Mutating a minibinder against a leucine-rich repeat-containing protein 20-like target

The binder covers a surface near the N-terminus of a sea star (Asteroidea) protein, leucine-rich repeat-containing protein 20-like, made of two helical stretches and their adjoining loops. The structures and binding effects described here are all computed, and none has been measured.

Target sequence, possibly a single domain: MRIVSMAAGDVTRVVHRCEQASEDCKLDLSHCLLTAFPDAVFHLTRHTTIESCDLSHNLLKKLPAKFAATFVHLKVLDLSSNKLESLQDGLSRLHDLQTLNLANNVLTVFPAAIISSLPKLEVLNLQNNSISDVDCQCLSTASSTLQEINLEGNPLTNNCRTLLKDVMEVNIKMTHSDEH

Starting binder, 65 residues: DPIEKLVRELIKTDPNLGAQVFINAVIENKEKYGKDDMINSIASMIKDEELREGFLKVIKAIKED

Modelled complex:
Amino acid sequence: MRIVSMAAGDVTRVVHRCEQASEDCKLDLSHCLLTAFPDAVFHLTRHTTIESCDLSHNLLKKLPAKFAATFVHLKVLDLSSNKLESLQDGLSRLHDLQTLNLANNVLTVFPAAIISSLPKLEVLNLQNNSISDVDCQCLSTASSTLQEINLEGNPLTNNCRTLLKDVMEVNIKMTHSDEH
Amino acid sequence: DPIEKLVRELIKTDPNLGAQVFINAVIENKEKYGKDDMINSIASMIKDEELREGFLKVIKAIKED
């Protein structure tokens, strides 16, 4: 039994948010005090093609494995202001994803493999994480659709920052060296 | 049943948590926990009308999926 996995958040609130999603294809579960993604959501949204999912401002440490397999048509995913330590490889299944917001989490590893696998990704926000190094070759070979990566507020090494300045294909935002 | 006992005790002090625990039990074993008499018995313990209605909507969605 998974009692400790308090998918949490008020049942009434989650139901209401899922019902609203049936009207506009936008699942707003932001500010729901979620410690885990509620499995009930998969059942409540089974007849709706979800194109936008807002999970910001929760307490999520991970997403369930079936998340990306269920919401395959997501164009926008906001996971900002959670407690994510890493991304699951399954997120590469979001083949329509254009915007991925991961700001204000606790990521330590740049998610190069997932980013290179997202064929429509245009905007990636990684602001205010704990990333120190980025594989710049990954960015040079990233999808031609990637336009912007925000790395502001990460403890990038000086070597990493120098290498990133040479990447011409993507607009890279990073904090000035005196703001580490 | 230890899960049923836990749910009934939780509903007395934290109805939202009790509802969540039972919903997860139905997801994991619909045959054992998805029977109407058990669902209705659990629902009758939830005093908050809005919570009870939401609980029943979730259970219905699970059973129809």

On the target, a loop around Gly9 leads into a helix bearing Val11, Thr12, Val15 and Glu19. A second stretch presents Asp39, Ala40, His43 and Leu44, followed by Arg46. The binder meets them mainly with helices 2 and 4. Each trial mutates the incumbent, the best design so far, and is compared with it.

Trial 1 is I23T, in binder helix 2, where Ile23 packs against target Val11. The variant comes out far behind in the prediction, and no reliable bound arrangement emerges. Threonine is smaller and more polar, so it probably makes a poor cover for the hydrophobic valine. Ile23 stays.

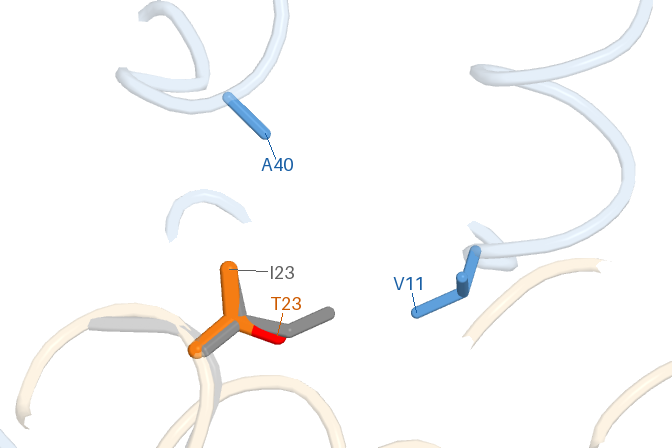
I23T overlaid on the incumbent's pose near Val11 and Ala40, with the old side chain gray, the new one orange and target residues blue. In every panel, a dashed line is a polar contact in that particular model; a bond that most other predictions lack is treated as absent in the text.

Trial 2 combines G54A/D65S. Gly54, in helix 4, only grazes target Val11 and Val15, while the terminal Asp65 hydrogen-bonds to His43 and rests against His43 and Arg46. Predicted binding is essentially unchanged. Ala54 packs against Val11, Thr12 and Val15, and Ser65 keeps the His43 interactions but leaves Arg46. Binder Glu50 also loses Thr12. Gains and losses may cancel, and neither mutation is kept.

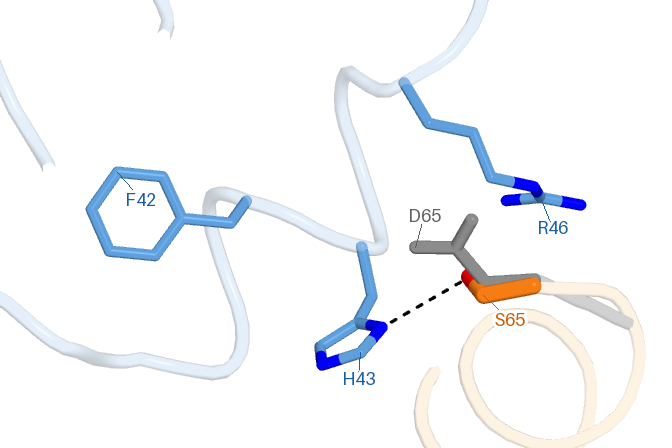
D65S beside target Phe42, His43 and Arg46.

Trial 3 makes L51I in helix 4, where Leu51 lies against target Val11. This is predicted to destabilize the complex. Ile51 leaves Val11 and merely brushes Thr12. Nearby, binder Glu50 trades packing on Thr12 for a backbone hydrogen bond and Lys57 gains Val15, while binder Ile3 loses target Met1. Isoleucine branches closer to the backbone, so it likely lacks leucine's reach. Leu51 is retained.

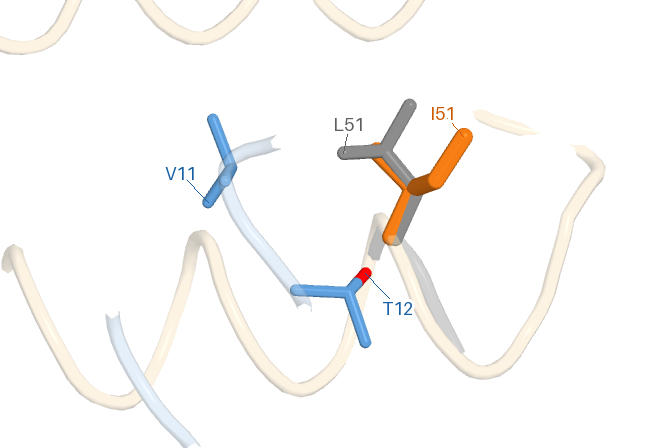
L51I with target Val11 and Thr12.

Trial 4 tests A61L. Ala61, late in helix 4, sits against target His43 and Leu44. The mutant is predicted to bind much more weakly, and its placement on the target is uncertain. A spot that fits a methyl group may have no room for leucine. The incumbent stands.

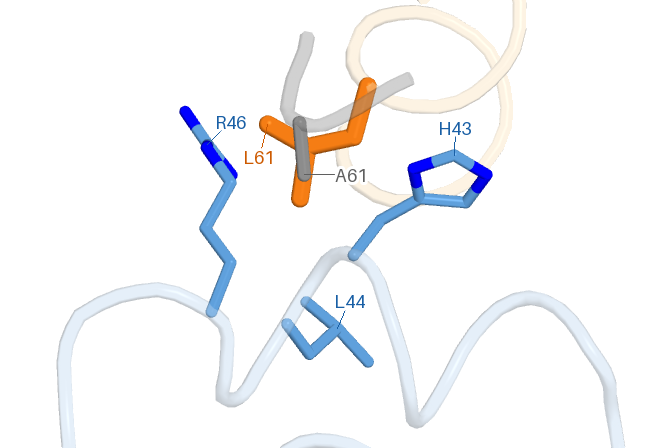
A61L near target His43, Leu44 and Arg46.

Trial 5 is I27T, in helix 2, where Ile27 packs against target Asp39 and His43. In the prediction it comes out behind. Thr27 makes no lasting contact, although binder Val58 picks up Ala40. Even beside polar residues, a longer nonpolar side chain seems useful for covering their flanks. Ile27 stays.

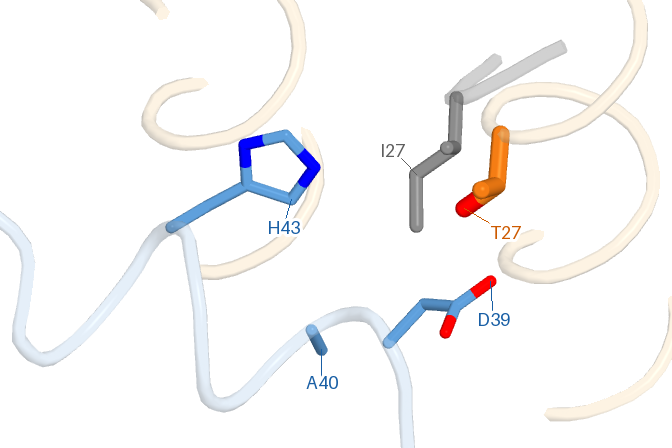
I27T with target Asp39, Ala40 and His43.

Trial 6 introduces V58A in helix 4, where Val58 contacts target Leu44. A large destabilization is predicted, with no dependable docked structure. Removing two methyl groups probably leaves a gap in the hydrophobic middle of the interface. The mutation is dropped.

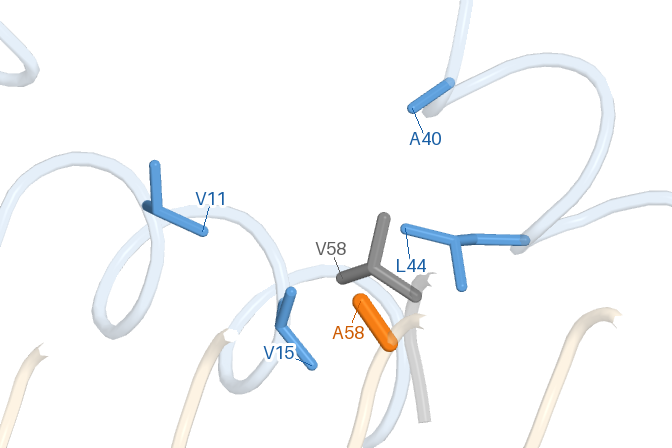
V58A among target Val11, Val15, Ala40 and Leu44.

Trial 7 makes G34A in a binder loop, where Gly34 has no regular contact with the target. The variant is predicted to bind more tightly and becomes the incumbent. Ala34 also stays clear of the target. Elsewhere, binder Gln20 gains a hydrogen bond to the Ala7 backbone, and Asn16 stops packing on Asp10. Alanine may stiffen the loop, but the contacts do not establish a cause.

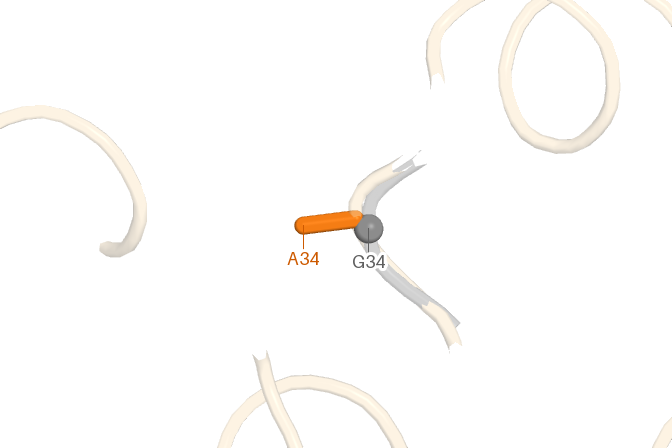
G34A, with no target residue close enough to be drawn.

Trial 8 pairs E50D/A61G in helix 4. Glu50 lies against target Thr12, and Ala61 against His43 and Leu44. The pair falls far behind in the prediction and yields no trustworthy binding mode. Both mutations shorten a contacting residue and are less favorable in a helix, so either or both could be responsible. Neither is carried forward.

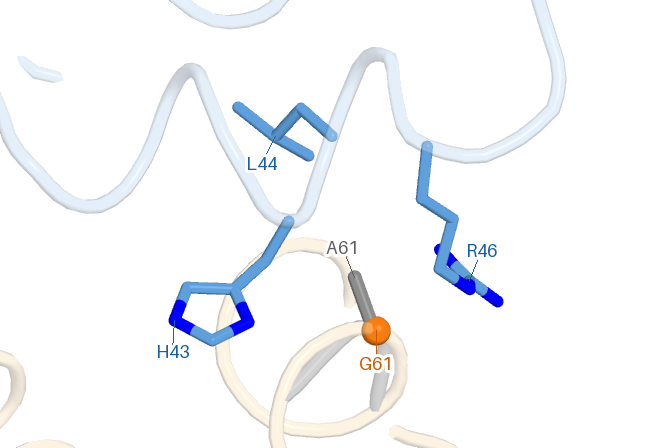
A61G overlaid on the incumbent's pose near target His43, Leu44 and Arg46.

Trial 9 combines P2E/L17K. Pro2, in helix 1, does not engage the target, and Leu17, in helix 2, currently touches target Ala7. Together they are predicted to stabilize the complex, and both enter the incumbent. Neither new residue holds a target contact, and binder Asn16 loses its hydrogen bond to the Gly9 backbone. The contacts leave the gain unexplained, and it cannot be assigned to either mutation.

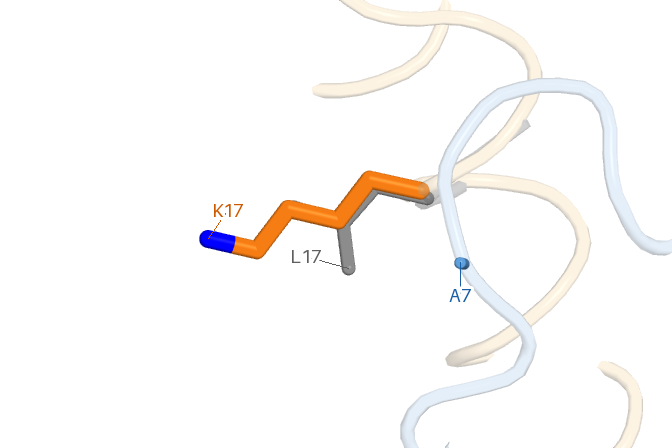
L17K near target Ala7.

Trial 10 is G54S, at the glycine that skims target Val11 and Val15. It comes out ahead in the prediction and joins the incumbent. Ser54 packs against Thr12 and Val15, and binder Gln20 gains a hydrogen bond to the Gly9 backbone. Serine plausibly fills a small gap, with a hydroxyl compatible with the neighboring threonine. Filling may not be the whole explanation, since alanine also packed here without a net gain, albeit alongside D65S in an earlier design.

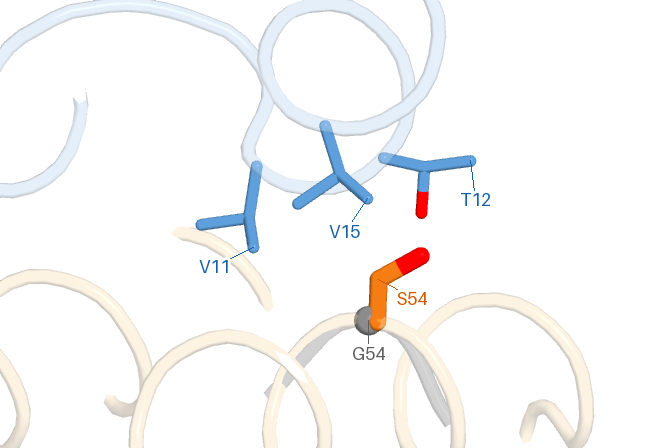
G54S with target Val11, Thr12 and Val15.

Trial 11 tests K57M in helix 4, where Lys57 forms a salt bridge with target Glu19. Weaker binding is predicted. Met57 packs against Val15 and Glu19 but has no charge to pair with the glutamate, and binder Gln20 loses its bond to Gly9. The added packing apparently cannot replace the ion pair, so Lys57 stays.

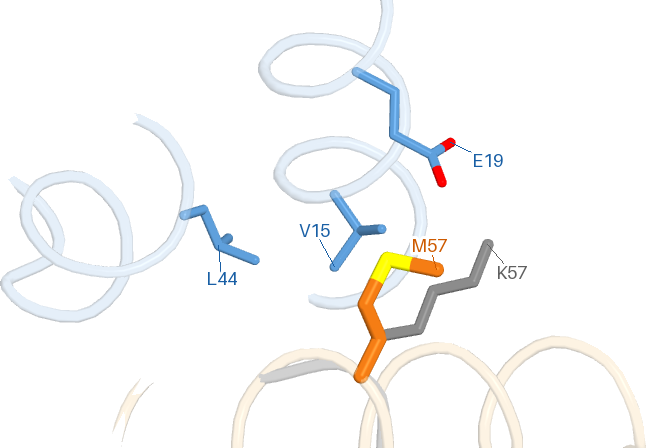
K57M with target Val15, Glu19 and Leu44.

Trial 12 takes D65S alone, replacing the aspartate that hydrogen-bonds to target His43 and packs against His43 and Arg46. The prediction comes out about level. Ser65 preserves the hydrogen bond without the packing, suggesting that neither the packing nor the side chain's negative charge is essential. The incumbent keeps Asp65.

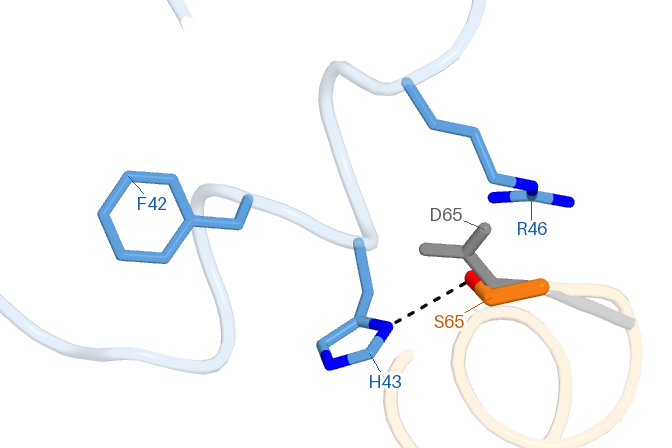
D65S near target Phe42, His43 and Arg46.

Trial 13 makes K17M, where Lys17 has no persistent partner on the target. Predicted stability hardly moves. Met17 only brushes target Ile3, Val4 and Met6, probably too lightly for its hydrophobicity to count. Lys17 remains.

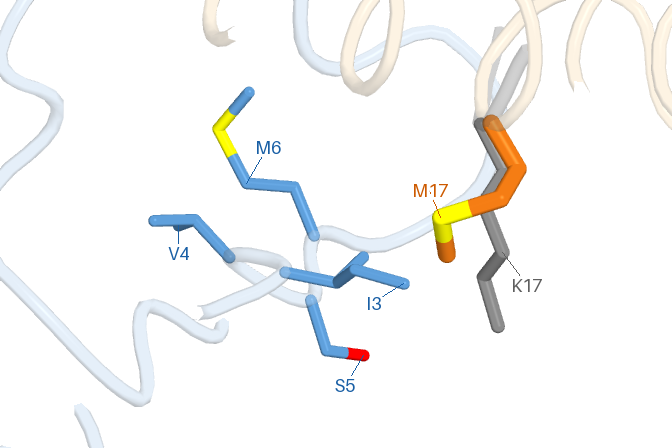
K17M beside target Ile3, Val4, Ser5 and Met6.

Trial 14 combines I27H/E50H. Ile27 now covers target Asp39, Ala40 and His43, and Glu50 rests on Thr12. The double mutant is predicted to bind more weakly. His27 keeps Asp39 and hydrogen-bonds to His43 but gives up Ala40, while His50 hardly reaches Thr12. The new bond seems not to repay the lost packing, though the two effects cannot be separated. Both mutations are discarded.

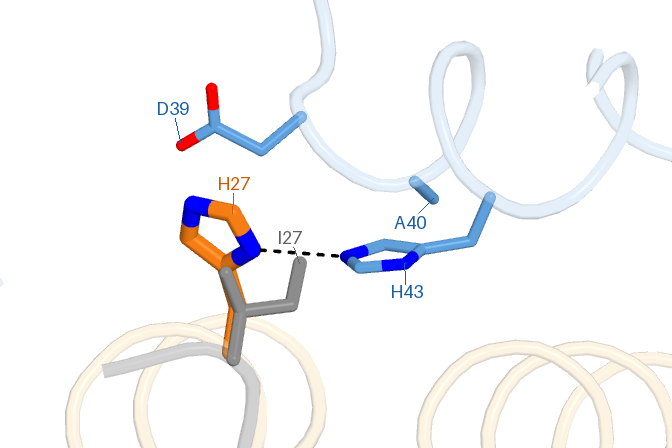
I27H with target Asp39, Ala40 and His43.

Trial 15 is D65R, again at the residue that meets target His43 and Arg46. The change is predicted to destabilize the complex. Arg65 has no stable contact with the target. Unlike serine, it forfeits the His43 hydrogen bond, and its positive charge may be repelled by Arg46. Asp65 stays.

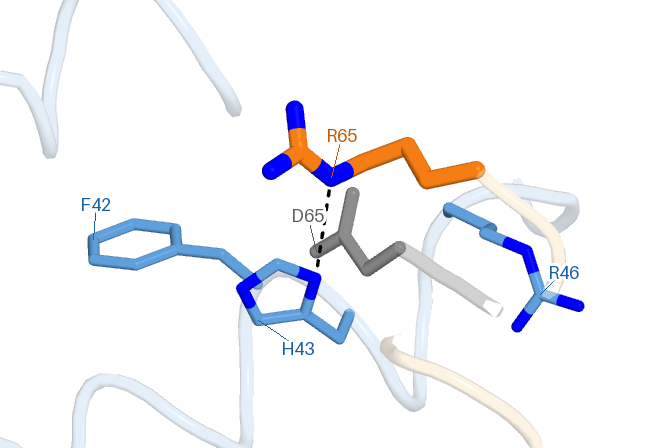
D65R near target Phe42, His43 and Arg46.

Trial 16 applies A61L to the current incumbent, whose Ala61 still sits against target His43 and Leu44. The prediction puts it far behind. Leu61 touches Leu44 but loses His43, and a new salt bridge from binder Asp65 to Arg46 does not compensate. As in trial 4, excess bulk is the likely problem, and the mutation is not kept.

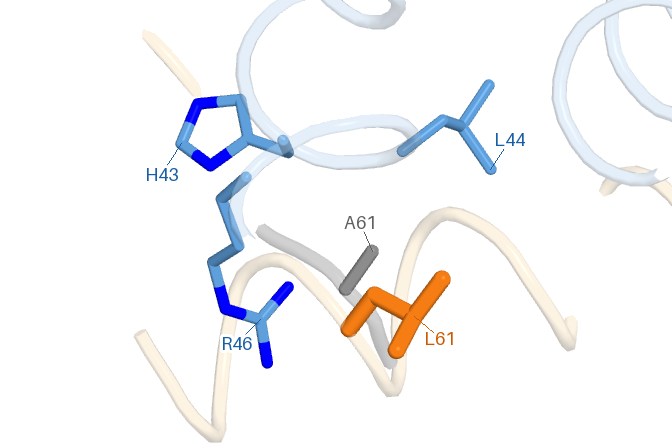
A61L beside target His43, Leu44 and Arg46.

The best design overall carries P2E/L17K/G34A/G54S. It is predicted to bind much more tightly than the starting binder, with a confidently modelled interface.

Final binder: DEIEKLVRELIKTDPNKGAQVFINAVIENKEKYAKDDMINSIASMIKDEELRESFLKVIKAIKED

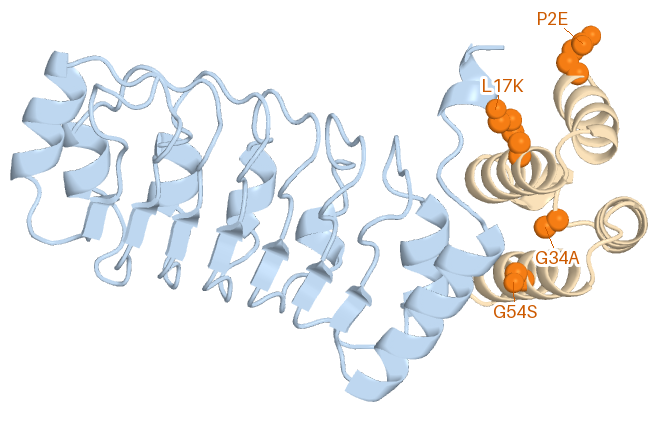
The final complex, with the target pale blue, the binder pale orange and side chains that differ from the start as orange spheres.

Against this target, the predictions favor closely fitted nonpolar packing: binder Ile23 and Leu51 on target Val11, Val58 on Leu44, and Ile27 across Asp39, Ala40 and His43. Small residues suit the close approaches, with serine at binder position 54 against Thr12 and Val15, and alanine at 61 against His43 and Leu44.

Around this core, they favor a positive charge at binder position 57 for target Glu19, and a short hydrogen-bonding residue at 65, aspartate or serine, for His43. The final model also has binder Asn16 and Gln20 bonding to the backbone from Ala8 to Val11, Glu50 on Thr12, Ile62 on His43 and Glu64 paired with Arg46, though none was mutated on its own. Ala34 and the Glu2/Lys17 pair help in the predictions without steady target contact.

The predictions disfavor smaller, more polar residues at binder positions 23 and 27, alanine at 58, isoleucine at 51, bulk at 61, loss of the charge at 57, and arginine at 65 beside the target's Arg46.